The starting design was a 112-residue nanobody (VHH) that sat against a GIY-YIG domain-containing protein from Bacillales, using much of its framework as well as CDR2 and CDR3. All structures and all changes in binding described here came from computation rather than measurement.

Target sequence (possibly a single domain of the protein): MMIDPHWKLKIEQLANTFMNLTPVEINTLDRYAFPKKGGIYAFTTIDQDECVYVGKSGDLRDRIFDAHLNGKGESSLRDALLGRKKTRKPIPVTTIDELDEYVVDNYSLRFYVIEDITLRGCLEDYLNALLKPVYSVSLSMK

Starting nanobody sequence: EVQLVESGGGLVQAGGSLRLSCVASGITISNSQVAWYRQPPGNERDWVATILEDLTNYADSVKGRFTVSRDNAKNTLYLQMNSLEPEDTATYYCWDHKNSIWGQGTLVTVSS

Predicted starting complex, target first:
């Protein structure tokens, strides 16, 4: 059993690129800033840049802006924050308005376009294994 | 007074080339994450290319044809567009990630 060294290098370089992106304040982003492209994204704490969620999507605008930030469709992040999933640290909020405010006030966002479906899936899994984000679904489903 | 001003747009024949410029004032973009977006007529604005330091990323539709670069001394972002196609017709915007600001846009029209 042998690791493909080109694949290993590619994953490691992309992960490093992603982690070195400057996080953006959520309240400054309009909908058009989110690409209608596939990619990966992460929510991190504003004060310490601690990763709390890593995800992927075939359409970053739909997944991040419409679903996670505005509640239009399913959002595993929102479910985890509300304690609707098995999560290590649910937040103590009781309404949707409190949830939306909490996200904007406490987290920053990174996103990066990766249109190759296999690559973004592998990179999401790699980042979840390395960062162990408290709200990511793959970690909370145990 | 923070501004991004795009220029270099115009009418070009398919197969031709253009270079767009985005000049920043009131902020420094030389080491920032900056990007090009475009809005085709009747469609939503969408991402084209990003540069962060020496790292670049491109939409699949423009890979191999477009090159993003910057000139730190001039505080300017460039988009070199080669082998232009009618589908590249759009208003092109630059966007600065750190300050979350847009330029005014420059129109590119590619005729067949």
């Amino acid at each position: 059993m042998m690791i493909d060294p080109h694949w290993k290098l590619k994953i490691e370089q992309l992960a490093n690129t992603f982690m070195n992106l400057t996080p953006v304040e959520i309240n400054t982003l309009d909908r058009y800033a989110f690409p209608k492209k596939g990619g990966i994204y992460a929510f991190t704490t504003i004060d310490q840049d601690e990763c709390v969620y890593v995800g992927k999507s075939g359409d970053l605008r739909d997944r991040i802006f419409d679903a996670h930030l505005n509640g239009k469709g399913e959002s595993s992040l929102r479910d985890a924050l509300l304690g609707r999933k098995k999560t290590r640290k649910p937040i103590p909020v009781t309404t949707i308005d409190e949830l939306d405010e909490y996200v904007v006030d406490n987290y920053s966002l990174r996103f990066y376009v990766i249109e190759d479906i296999t690559l973004r899936g592998c990179l999401e899994d790699y980042l979840n294994a390395l960062l162990k984000p408290v709200y990511s679904v793959s970690l909370s489903m145990k | 007074e923070v501004q991004l001003v795009e220029s270099g747009g115009g009418l070009v024949q398919a197969g031709g080339s253009l270079r767009l410029s985005c000049v920043a004032s009131g902020i420094t973009i030389s080491n920032s994450q900056v990007a090009w977006y475009r809005q085709p007529p009747g469609n939503e604005r969408d991402w084209v290319a990003t540069i962060l330091e020496d790292l670049t990323n491109y939409a699949d539709s423009v890979k191999g044809r477009f090159t993003v670069s910057r000139d730190n001394a001039k505080n300017t972002l460039y988009l070199q567009m080669n082998s232009l196609e009618p589908e590249d017709t759009a208003t092109y915007y630059c966007w600065d990630h750190k300050n979350s600001i847009w330029g005014q846009g420059t129109l590119v029209t590619v005729s067949s």

Residues were numbered sequentially along each chain, not by an antibody scheme. In the binder's framework, Glu44 formed salt bridges with target Arg31 and Arg61, and Asp46 with target Lys37 and Arg61. Binder Tyr37, Arg45, Trp47 and Trp102 together covered target Tyr32, Ala33, Pro35 and Val113. From CDR2, Leu52 and Leu55 rested on target Leu21 and Thr17, respectively, and Asn57 met the target strand carrying Tyr112 and Val113. From CDR3, Trp95 lay on target Leu29 and Ala33, His97 on Val24 and Ser100 on Thr28.

Each mutant carried one or more replacements in the binder and was compared with the template, meaning the best design up to that point. The starting design was the first template.

The first mutant combined Gln33Met in CDR1 with Asn57Val in CDR2, and its predicted affinity for the target worsened sharply. In the template, Gln33 had only grazed target Leu21, whereas Asn57 had packed against Tyr112 and formed a hydrogen bond with the Val113 backbone. Valine has no polar group with which to make that bond. However, the mutant could not be placed reliably on the target, and the loss could not be assigned to either replacement alone.

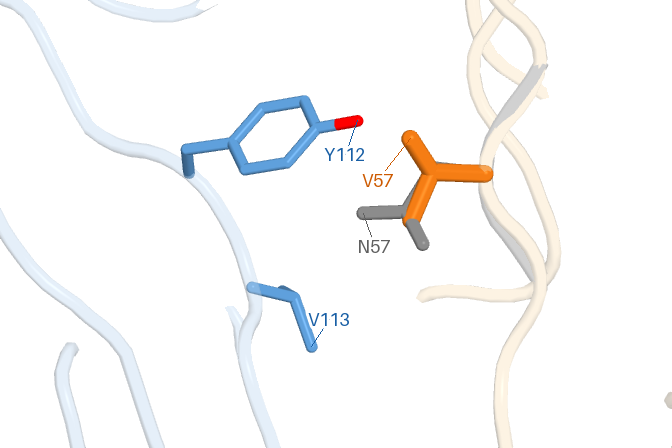
Asn57Val near target Tyr112 and Val113, with the mutant laid onto the earlier pose and the old side chain in gray, the new one in orange and target residues in blue. Dashes in these pictures mark polar contacts in a single prediction; only those that persist from model to model count as bonds in the text.

Asn57Thr together with His97Tyr in CDR3 was predicted to be highly unfavorable for binding. Threonine is polar but has a shorter reach than asparagine, and tyrosine is bulkier than the histidine that had rested on target Val24. Either difference might have disturbed the fit, but no dependable pose emerged to show which mattered.

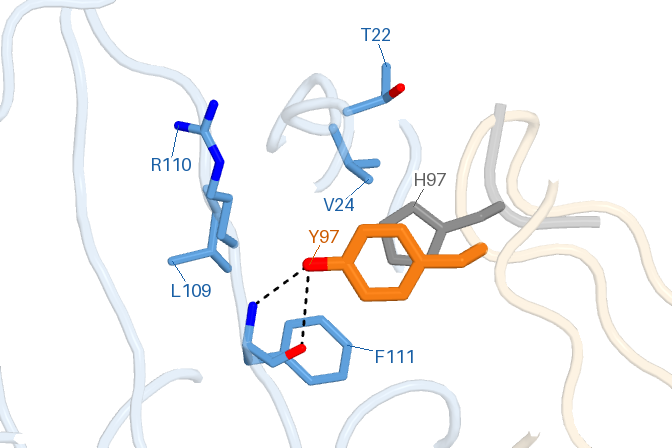
His97Tyr with target Thr22, Val24, Leu109, Arg110 and Phe111.

When His97Thr alone was computed against the template, the outcome was strongly negative for binding. Threonine still packed against target Val24, as histidine had, although binder Trp102 lost its contact with target Tyr32. These modest changes did not readily explain so large a drop.

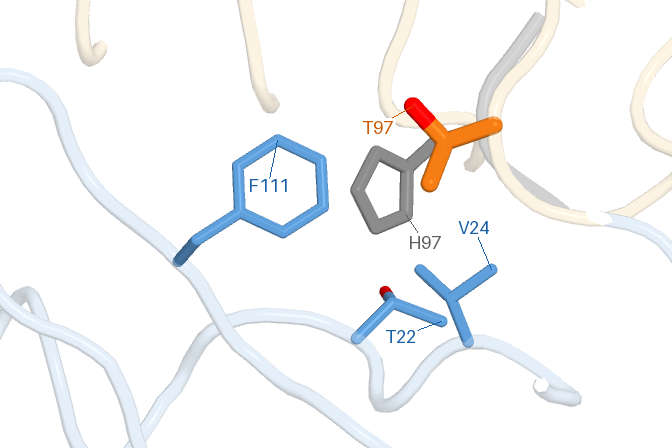
His97Thr with target Thr22, Val24 and Phe111.

Computed scoring of Ala59Trp in CDR2 placed it above the template. Alanine had scarcely reached target Lys37 and Glu115, whereas tryptophan packed against Lys37. Binder Trp102 also gained packing against target Asp30. A lysine side chain has a long hydrocarbon stem and a charged tip, both of which can lie favorably against an aromatic face, so the indole probably made use of surface that alanine had left uncovered. This mutant became the template.

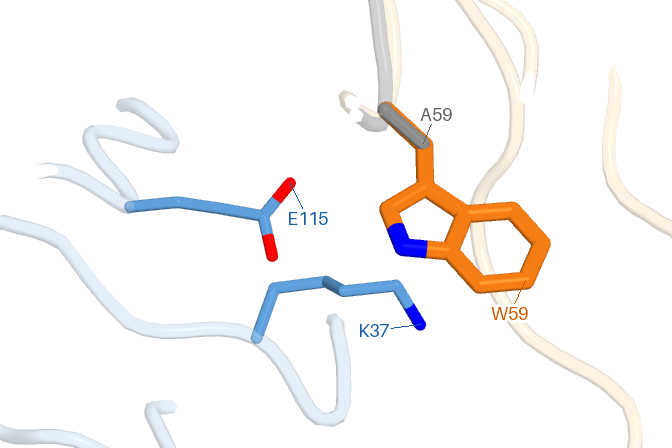
Ala59Trp with target Lys37 and Glu115.

Asn57Tyr, compared with the new template, was predicted to reduce affinity greatly. The tyrosine retained packing against target Tyr112 but made no hydrogen bond to the Val113 backbone. An exposed strand offers polar backbone groups at fixed positions, and the tyrosine hydroxyl, at the far end of a rigid ring, was presumably unable to stand in for the compact amide.

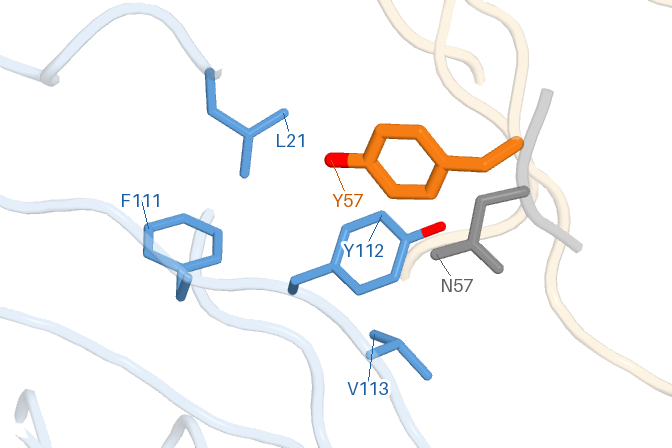
Asn57Tyr with target Leu21, Phe111, Tyr112 and Val113.

With Trp59Phe, predicted affinity for the target worsened markedly. Phenylalanine still lay against target Lys37, but the neighboring binder residue, Asp60, lost its backbone hydrogen bond to target Glu115. An aromatic ring as such was thus not enough. The broader indole may have both covered the lysine better and held the adjacent backbone in position.

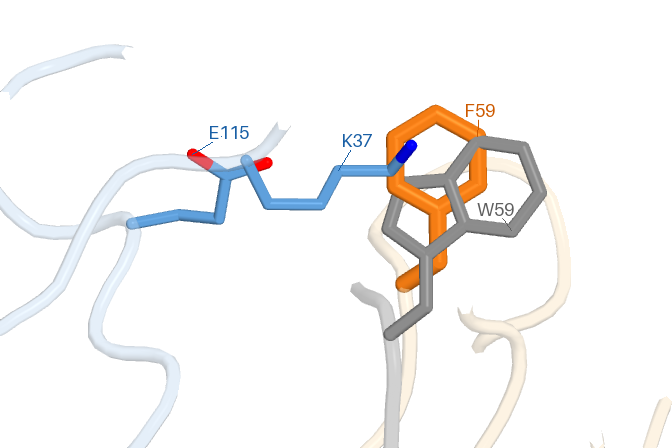
Trp59Phe with target Lys37 and Glu115.

Trp95Tyr in CDR3 was modelled as roughly neutral for binding. Tryptophan had covered target Leu29 and Ala33, and tyrosine kept only the Ala33 contact. Elsewhere, binder His97 gained packing on target Phe111 and binder Ser100 a hydrogen bond to Thr28, while binder Leu52 lost its packing on Leu21 and Trp102 its packing on Asp30. The gains and losses appeared to balance, and the template kept Trp95.

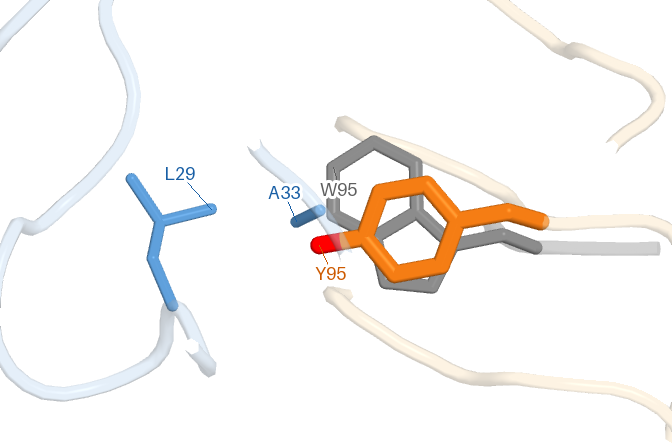
Trp95Tyr with target Leu29 and Ala33.

Tyr58His in CDR2 and His97Ser in CDR3 were computed together against the template, with a positive outcome for binding. Tyr58 had made no persistent contact with the target, and His58 just brushed Glu115. His97, which in this template packed against target Thr22 and Val24 and hydrogen-bonded to the Thr22 backbone, gave way to a serine that only skimmed Val24. Since direct contact was mostly lost, the contacts did not explain the gain. Neither replacement could be credited separately, and both were carried into the new template.

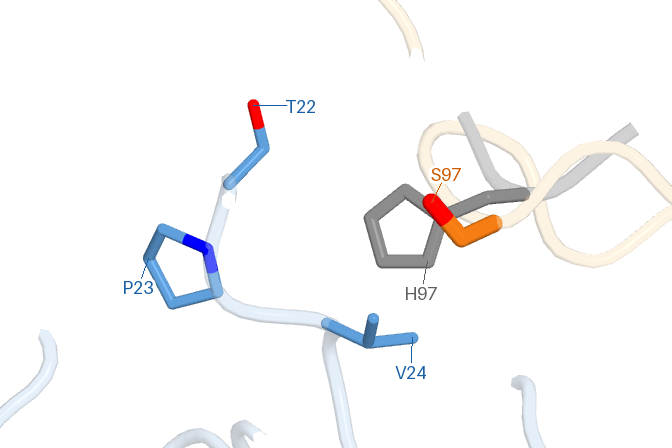
His97Ser with target Thr22, Pro23 and Val24.

Asn99Arg in CDR3 came out about level with the template in predicted binding. Both asparagine and arginine made only glancing contact with target Thr28. The added length and positive charge apparently found no partner at this edge of the interface, and the replacement was not adopted.

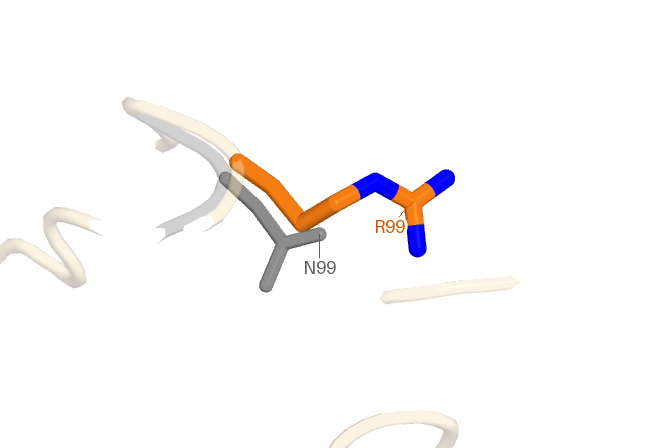
Asn99Arg, with no target residue close enough to be drawn.

Relative to the template, Asn57Leu was predicted to reduce affinity severely. Leucine preserved the packing on target Tyr112 but lost the hydrogen bond to the Val113 backbone, and binder Leu55 no longer rested on target Thr17. Because leucine is close to asparagine in size and branching, this result suggested that the position depended on the polar amide, beyond simply filling space.

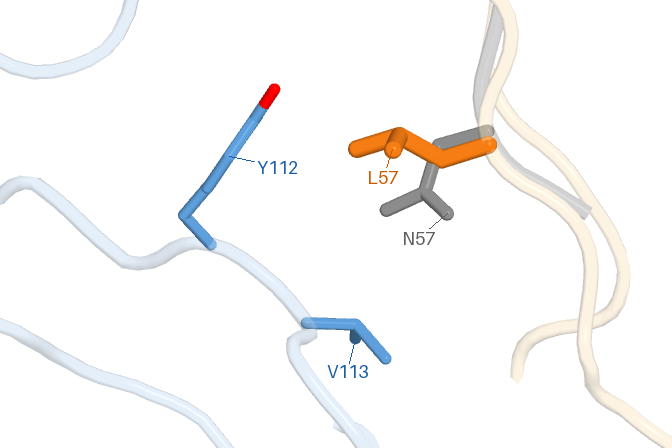
Asn57Leu with target Tyr112 and Val113.

For Asn99Thr, predicted affinity for the target was essentially maintained. Threonine, like asparagine and arginine, lay at the very limit of contact with target Thr28. The similar behavior of such different side chains suggested that position 99 contributed little to the interface. The template retained Asn99.

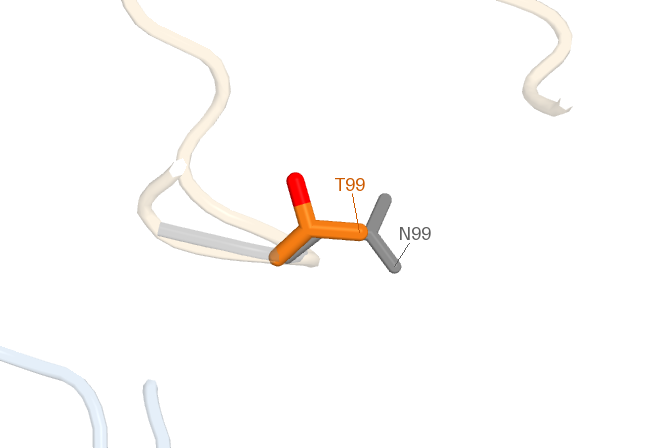
Asn99Thr, with no target residue near enough to appear.

His58Arg was predicted to be very unfavorable for binding. Histidine had lightly touched target Glu115, but arginine formed no lasting target contact despite its complementary charge. Around it, binder Asn57 lost its hydrogen bond to the Val113 backbone, Trp59 its packing on Lys37, and Asp60 its backbone hydrogen bond to Glu115. Binder Leu52 gained packing on target Tyr112. The pattern suggested that a residue making little contact itself could still affect how the surrounding segment sat on the target.

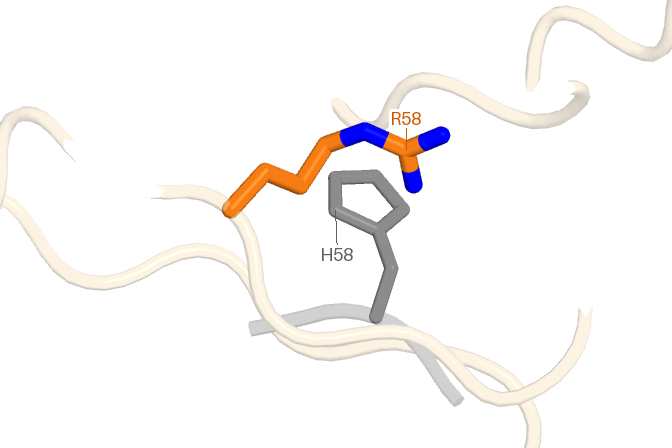
His58Arg, with the earlier binder laid onto the new pose and no target residue close enough to be drawn.

Computed against the template, Ser100Asp in CDR3 was strongly negative for binding. Serine had packed against target Thr28 and hydrogen-bonded to its backbone. Aspartate packed against Thr28 and Leu29 and bonded to the Leu29 backbone instead, so the wider contact brought no predicted benefit. One possible reason was the cost of partly burying a carboxylate near target Asp30, where the small neutral hydroxyl had introduced no charge.

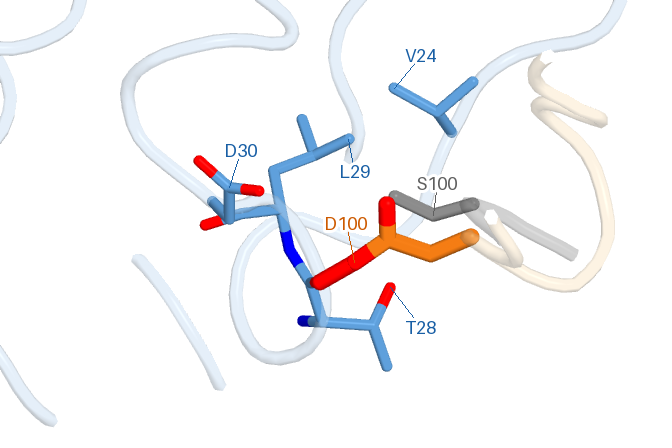
Ser100Asp with target Val24, Thr28, Leu29 and Asp30.

The prediction for Trp95Val placed it far below the template. Tryptophan had spanned target Leu29 and Ala33, and with valine no trustworthy pose was obtained. As tyrosine had been tolerated here, this nonpolar patch seemed to need a large ring, which a short branched side chain could not supply.

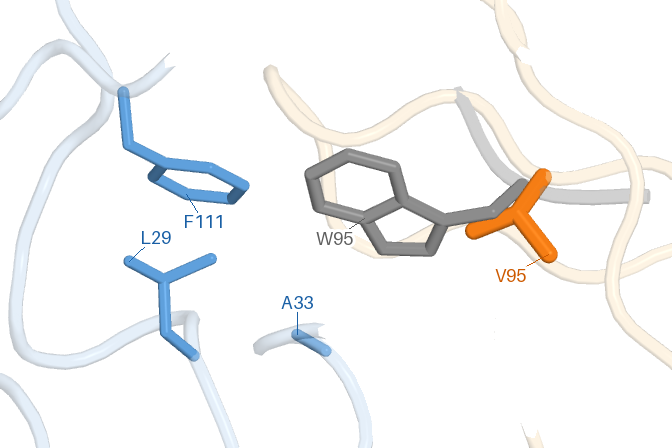
Trp95Val with target Leu29, Ala33 and Phe111.

Leu52Val in CDR2, compared with the template, was predicted to enhance affinity. Leucine had packed against target Leu21, while valine packed against both Leu21 and Thr17. Binder Lys98 also gained contact with target Thr22. The shorter side chain remained hydrophobic and may have let CDR2 settle more closely against this surface. This mutant became the template.

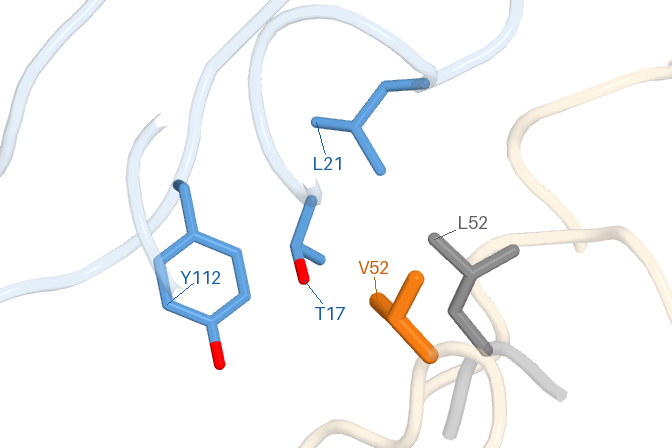
Leu52Val with target Thr17, Leu21 and Tyr112.

With Leu55Tyr and Asn57Trp combined, predicted affinity for the target worsened greatly. Tyr55 kept the leucine's contact with target Thr17 and added packing and a hydrogen bond with Tyr112. Trp57 lay against target Leu21 and Tyr112 but lacked the bond to the Val113 backbone. Meanwhile, binder Val52 lost contact with Thr17 and Leu21, and binder Gln33 with Leu21. The bulky rings appeared to have displaced existing contacts. The result agreed with the other Asn57 mutants, although it left the effect of Leu55Tyr alone unknown.

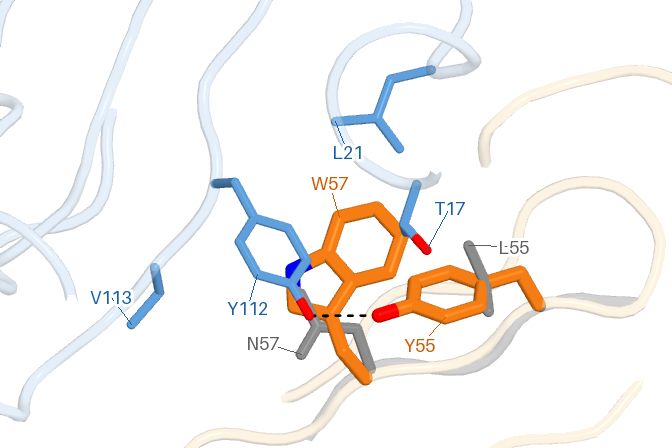
Leu55Tyr and Asn57Trp with target Thr17, Leu21, Tyr112 and Val113, the earlier binder being laid onto the new pose.

Asn31Phe in CDR1 together with Lys98Asn in CDR3 was predicted to be about neutral for binding. Position 31 made no sustained target contact with either side chain. Asn98 kept the lysine's packing on target Thr22 and added a hydrogen bond to it, while binder Val52 lost its contact with Thr17. These changes may have offset each other, and neither replacement was kept.

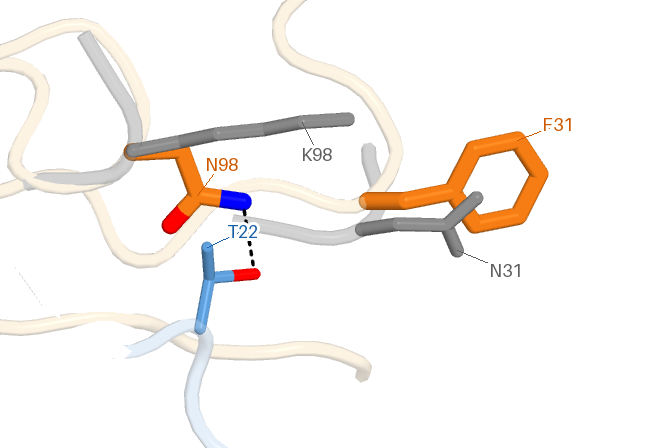
Lys98Asn and Asn31Phe, shown with target Thr22.

The best design overall carried Leu52Val, Tyr58His, Ala59Trp and His97Ser. It was predicted to bind far better than the starting design, and its interface was modelled with confidence.

Final nanobody sequence: EVQLVESGGGLVQAGGSLRLSCVASGITISNSQVAWYRQPPGNERDWVATIVEDLTNHWDSVKGRFTVSRDNAKNTLYLQMNSLEPEDTATYYCWDSKNSIWGQGTLVTVSS

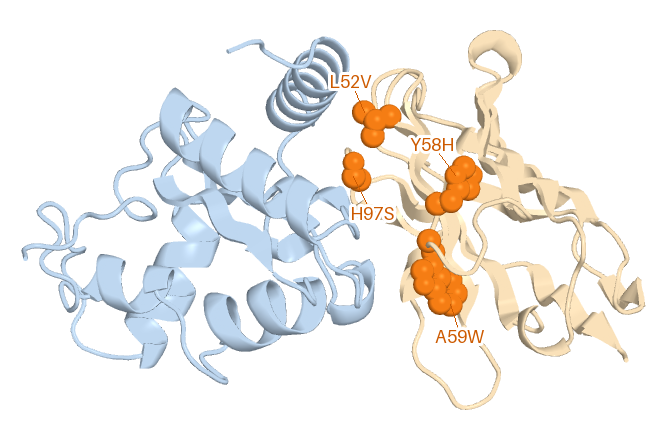
The final complex, with the target in pale blue, the binder in pale orange and the side chains that differ from the start as orange spheres.

Taken together, the predictions favored a binder with asparagine at position 57, where its amide could bond to the backbone of target Val113. They favored tryptophan at 59 against target Lys37, a large aromatic residue (tryptophan or tyrosine) at 95 over Ala33, the compact hydrophobic valine at 52 against Thr17 and Leu21, and a small neutral serine at 100 beside Thr28. His58 and Ser97 were favored as a pair, whereas position 99 was permissive. The framework contacts, including binder Glu44 and Asp46 against the target's basic residues and Tyr37, Trp47 and Trp102 around target Tyr32, Ala33 and Pro35, persisted in the final design, although those positions were never varied.

The predictions disfavored every mutant that replaced Asn57, as well as phenylalanine at 59, valine at 95, arginine at 58, aspartate at 100 and threonine at 97. Added bulk was favored where it covered free target surface, as at Lys37, and disfavored where it came at the expense of the backbone hydrogen bond and the close packing already made by CDR2.